# Designing a minibinder for a helix-turn-helix protein

The target is a helix-turn-helix protein from Eubacteriales.

Target sequence: MDASKIIKQIMIEKNLTVKDLAEKLEMQPQSLSNKLHRNSFSLNSFIKIIDVLDCDIQIVTRENHKIFK

Starting binder sequence: NNMSDSELIALAIKKLDELIADAEASVKAGDIDDDTKEKYADKADKIMNQVQNDGKSGKLKDIAQFYALQLSMESLEKVIKSVKDFKKALQAQ

Co-folded model of the target and the binder:
Amino acid sequence: MDASKIIKQIMIEKNLTVKDLAEKLEMQPQSLSNKLHRNSFSLNSFIKIIDVLDCDIQIVTRENHKIFK
Amino acid sequence: NNMSDSELIALAIKKLDELIADAEASVKAGDIDDDTKEKYADKADKIMNQVQNDGKSGKLKDIAQFYALQLSMESLEKVIKSVKDFKKALQAQ
């Protein structure tokens, strides 16, 4: 799973720029852009960003499609 | 800030030395989780961005941009190596 790819896809869906997301995260746009390029997010940072983007994360089992949140 | 490139490089090297010392101490203490790795990568990124933004020579700005984009996230030890390589590149200027 590529955290940067998922974040960018959600940003496109919501019509948010790097500047818009950086403002919500209280960080410099240049730093967020670099992090997106490097895919340099810890799991905790990814969860925080997904929450800021007004999204949920779900784990779905492949066999019986049971959902963990 | 109106620092010359020589002054900017000296300031950056001082900050990088402090960062390397702190990050190496974290490795020795076993504090190497992804949050710690990201913290030091973020600190390194800020120093690289300062050099990129405040540098006057195009070569210096390009060096800083290259290292900011290519900073290794494989492990905290690889983050430290990336920072040391950036320091060496600055010293060669």

All the structures and binding effects described here are computed predictions, not measurements.

1. If the binder undergoes Leu69Lys, its complex with the target is predicted to form less readily. Leu69, in the binder's third helix, rests against the target's Asn34 and His37. Lysine keeps only the His37 contact, and although binder Leu71 now leans on target Arg38, that does not make up the difference. A compact, nonpolar side chain probably suits this spot better than a flexible, charged one. The starting design remains the current lead.

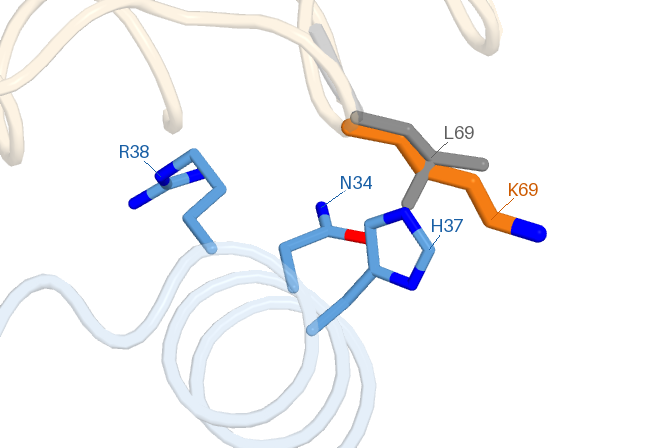
Leu69Lys near target Asn34, His37 and Arg38, with the old side chain in gray, the new one in orange and target residues in blue. The close-ups each come from a single predicted structure, whose polar contacts are dashed; only those that persist from model to model count as bonds in the text.

2. Engagement of the target by the Asp42Gly variant is predicted to wane sharply. Asp42, in the binder's second helix, forms a salt bridge with target Lys35. With glycine there, the binder has no reliable modelled position on the target. Losing the charge pair is a likely cause, and glycine's flexibility may also weaken the helix. Asp42 stays.

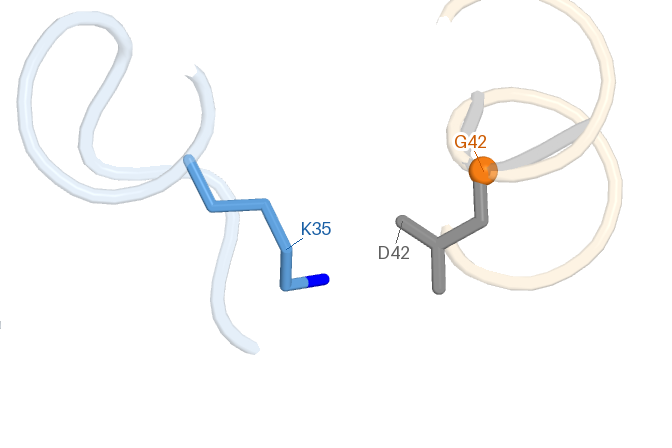
Asp42Gly beside target Lys35, with the variant laid onto the earlier design's pose.

3. The Asp35Trp change seems to hurt predicted binding badly. Binder Asp35, also in the second helix, hydrogen-bonds to the target's Ser42 and Asn44 and sits snugly against the latter. The tryptophan variant yields no trustworthy arrangement of the complex. Its large ring cannot accept hydrogen bonds as a carboxylate does, which plausibly matters on such a polar patch. The substitution is dropped.

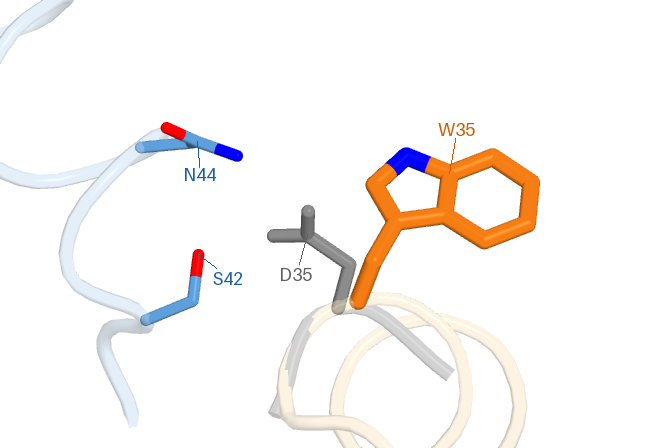
Asp35Trp near target Ser42 and Asn44, with the variant superimposed on the earlier design's pose.

4. With Asn49Thr, the complex is expected to form far less readily. From the second helix, the amide of Asn49 hydrogen-bonds to target Gln30, Ser31 and Asn34, whereas threonine only grazes Ser31 and Asn34. Binder Gln52 and Asn53 lose their hydrogen bonds to Gln30 as well. New contacts from binder Asp45 to target Ser31 and binder Leu71 to target Arg38 do not compensate. Asn49 appears to organize this polar network, and it is retained.

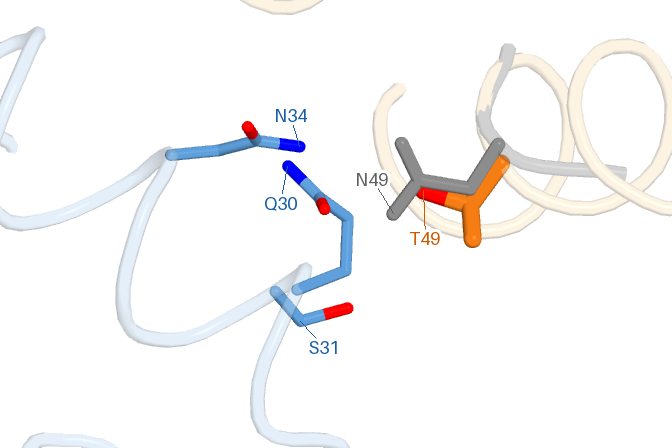
Asn49Thr with target Gln30, Ser31 and Asn34.

5. Modelled engagement by the Gln52Ser variant weakens. Gln52, further along the same helix, reaches out to hydrogen-bond with target Gln30, which serine hardly meets. Binder Glu38 gains some packing against target Ser42, but the design still falls behind. Serine can make hydrogen bonds too, so the likely problem is its shorter reach. The current lead keeps glutamine.

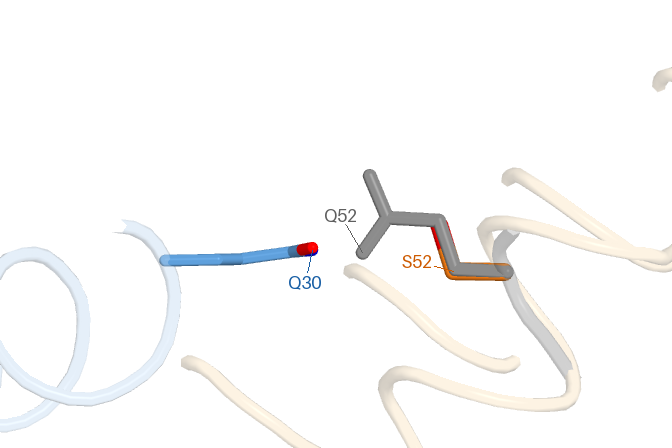
Gln52Ser beside target Gln30.

6. The Leu71Met change seems to help predicted binding. Leu71 lies in the loop after the binder's third helix and only brushes target Arg38. Methionine settles against that arginine, and binder Met73 comes into contact with it too. Arginine has a hydrocarbon stem and a flat head that nonpolar groups can lie along, and the longer, unbranched methionine probably reaches them more easily. This variant becomes the current lead.

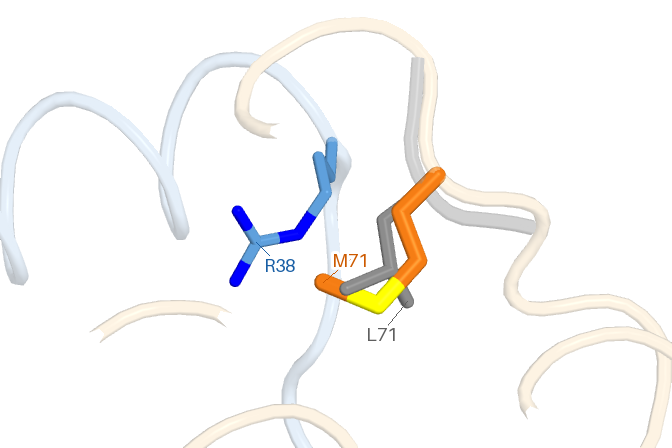
Leu71Met beside target Arg38.

7. If the current lead takes on Asp45His, the complex is predicted to form much less readily. Asp45, in the second helix, hydrogen-bonds to target Ser31 and Asn34 and forms a salt bridge with Arg38. With histidine, the placement of the binder becomes uncertain. A bulkier, mostly neutral ring is presumably a poor stand-in for a carboxylate that serves both polar and charged partners. Asp45 stays.

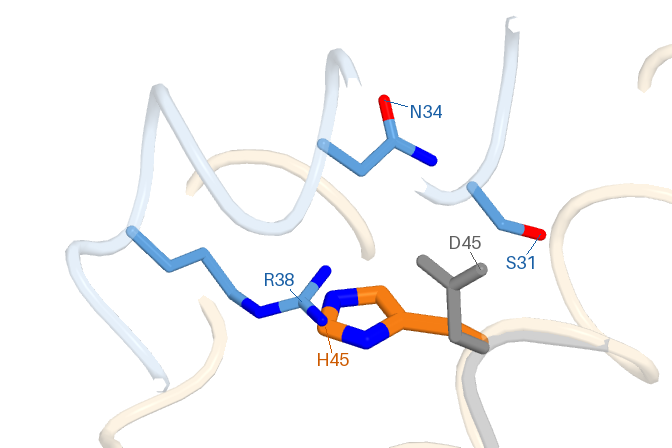
Asp45His near target Ser31, Asn34 and Arg38, with the variant laid onto the earlier design's pose.

8. Computed engagement by the Asp35Ser variant falls steeply. Like tryptophan in step 3, serine leaves no dependable model of the complex, where aspartate had bonded to target Ser42 and Asn44. Since a small polar residue also fares badly, bulk alone cannot be the explanation. The position more likely depends on the charge and hydrogen-bonding geometry of the carboxylate, and the current lead keeps it.

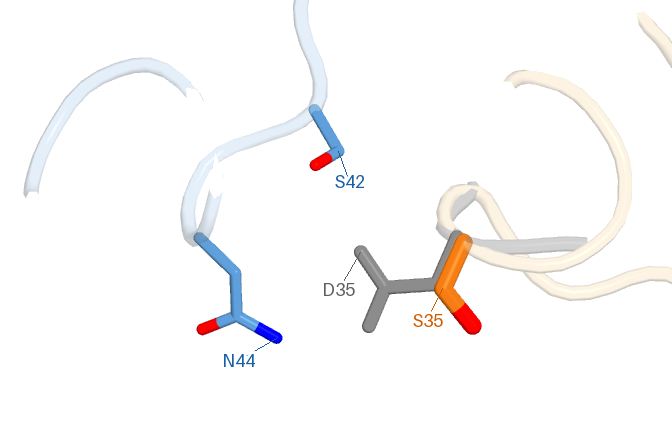
Asp35Ser near target Ser42 and Asn44, with the variant superimposed on the earlier design's pose.

9. The Leu69Ser change appears to hurt in the predictions. Serine gives up leucine's packing against target Asn34 and His37 and forms a hydrogen bond to His37 instead. Both this variant and the lysine of step 1 lose touch with Asn34, which suggests that covering the two target residues together is worth more than a new polar bond. Leu69 is retained.

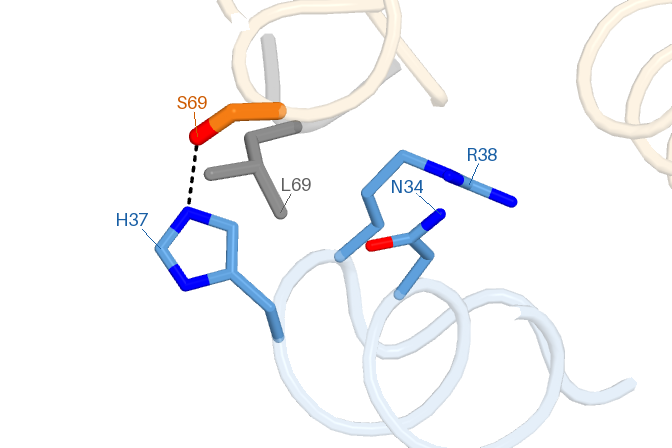
Leu69Ser with target Asn34, His37 and Arg38.

10. With Gln70Asp, the complex is expected to form about as readily as before. Gln70, in the third helix, makes only glancing contact with target His37, and aspartate has no lasting contact with the target. This position seems to contribute little with either side chain, and its added negative charge finds no partner. The current lead is unchanged.

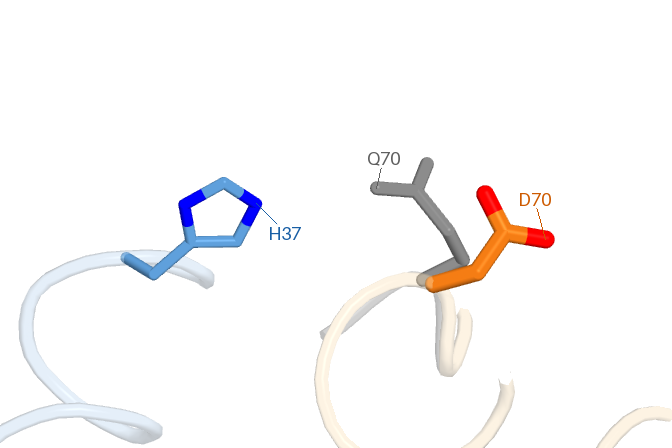
Gln70Asp near target His37.

11. Engagement by the Ala68Tyr variant is predicted to drop sharply. Ala68, in the third helix, hydrogen-bonds to target Arg38 through its backbone. Tyrosine preserves that bond and adds contact with target Asn34, but binder Leu69 loses its own contact with Asn34, and binder Asp45 loses its hydrogen bond to target Ser31. The ring apparently finds room at its neighbors' expense. Alanine stays.

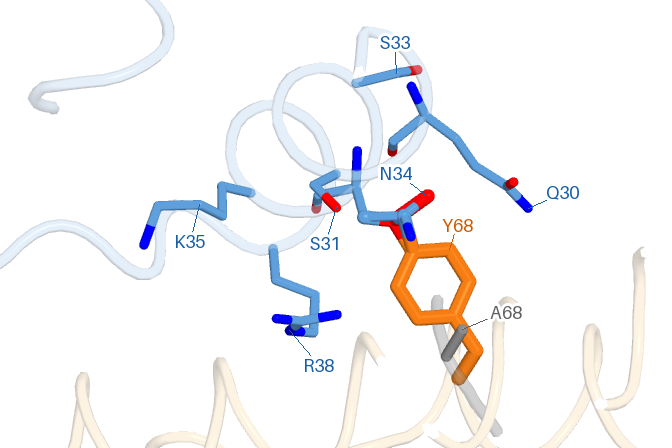
Ala68Tyr with target Gln30, Ser31, Ser33, Asn34, Lys35 and Arg38.

12. The Asp34Asn change seems to hurt modelled binding severely. Binder Asp34, in the second helix, lies against target Ser42, and asparagine makes only faint contact there. That small shift does not explain so large a loss. The two side chains have nearly the same shape, so the negative charge may matter, perhaps by attracting the target's basic residues or stabilizing the binder's helix. The substitution is dropped.

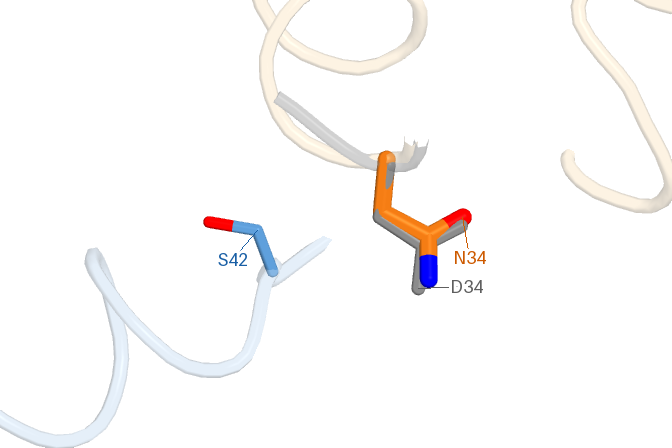
Asp34Asn beside target Ser42.

13. If the binder undergoes Asp34Leu, the complex is again predicted to form far less readily. Aspartate's contact with target Ser42 might look like something a nonpolar residue could supply, yet the leucine variant has no convincing docked position. A polar and a nonpolar replacement have now both fared poorly. Each removes the charge, which supports the inference from step 12 without proving it. Asp34 stays.

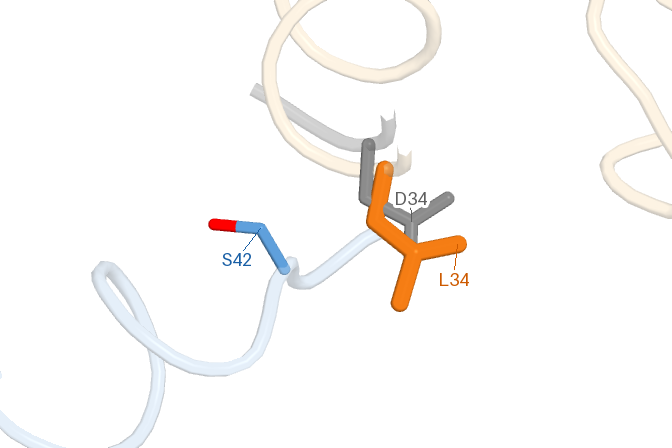
Asp34Leu beside target Ser42, with the variant laid onto the earlier design's pose.

14. Predicted engagement by the Met73Glu variant intensifies. In the current lead, the loop residue Met73 rests against target Arg38 and Ser40. Glutamate keeps the Ser40 contact, adds a hydrogen bond to it and forms a salt bridge with Arg38. Binder Asp45 also draws up against target Asn34. Glutamate probably succeeds because it offers similar reach with a tip that complements both a positive charge and a hydroxyl. This variant, which also carries Met71, becomes the current lead.

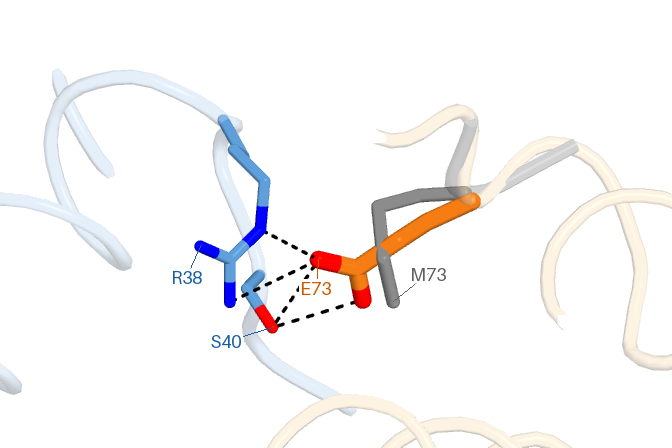
Met73Glu with target Arg38 and Ser40.

15. The Ala68Leu change seems to hurt greatly in the computed complex. The backbone hydrogen bond to target Arg38 survives, but binder Leu69 loses contact with target Asn34, just as it does with tyrosine in step 11. An aliphatic and an aromatic side chain thus disturb the same neighbor, suggesting that position 68 has little room to spare. Alanine is retained.

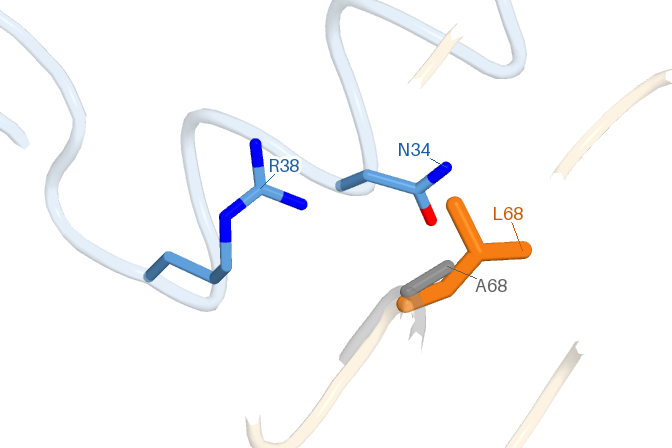
Ala68Leu with target Asn34 and Arg38.

16. With Met71Asp, the complex is expected to form much less readily. Aspartate might seem a natural partner for target Arg38, but it scarcely reaches the residue that methionine lay against. Binder Glu73 loses its salt bridge to Arg38 and its hydrogen bond to target Ser40, and binder Asp34 slips off target Ser42. A new backbone-to-backbone hydrogen bond between binder Ser72 and Arg38 does not offset this. Position 71 seems to need nonpolar reach, and a second acid near Glu73 may also unsettle the loop. Met71 stays.

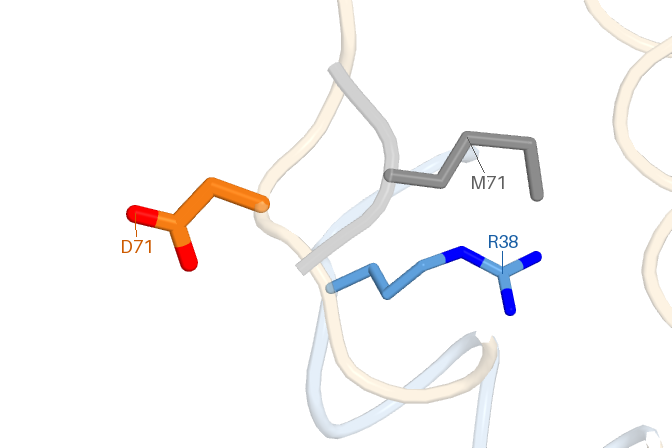
Met71Asp beside target Arg38, with the old binder laid onto the new pose.

The best design overall is the one from step 14, carrying Leu71Met and Met73Glu. It is predicted to bind far better than the starting design, and its interface is modelled with confidence.

Final binder sequence: NNMSDSELIALAIKKLDELIADAEASVKAGDIDDDTKEKYADKADKIMNQVQNDGKSGKLKDIAQFYALQMSEESLEKVIKSVKDFKKALQAQ

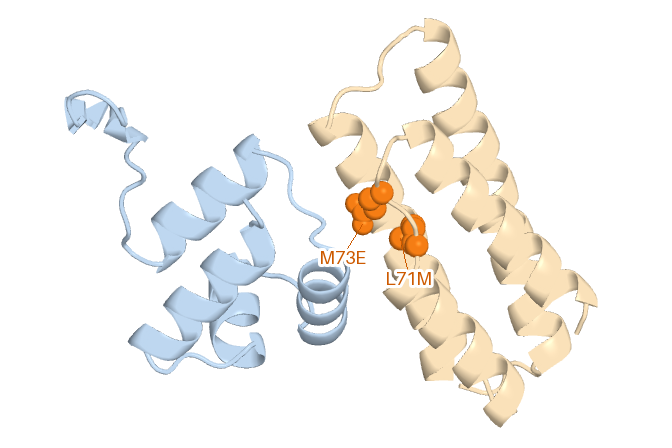
The whole final complex, with the target in pale blue, the binder in pale orange and the side chains that differ from the start as orange spheres.

For this target, the predictions favor a binder whose second helix presents a row of acids followed by amides. Binder Asp34 and Asp35 sit by target Ser42, with Asp35 also bonding to Asn44. Binder Asp42 pairs with target Lys35, and binder Asp45 links target Ser31, Asn34 and Arg38. Further along, binder Asn49 and Gln52 supply amides that reach target Gln30. Binder Glu38, which engages target Lys35, Phe41, Ser42 and Ser45, and binder Asn53, which bonds to Gln30, also belong to the interface, though neither is varied here.

In the third helix and following loop, the predictions favor a small alanine at binder position 68 and a leucine at 69 to cover target Asn34 and His37. Target Arg38 is best served by a combination of chemistries, with methionine at 71 lying against it and glutamate at 73 pairing with its charge while bonding to target Ser40. Position 70 accepts either glutamine or aspartate.

The changes to avoid, by these predictions, are removing the acids at binder positions 34, 35, 42 and 45, swapping the amides at 49 and 52 for short hydroxyl side chains, adding bulk at 68 and making 69 polar. Negative charge is favored only in the right place: near the same target arginine, glutamate at 73 improves predicted binding, while aspartate at 71 weakens it greatly.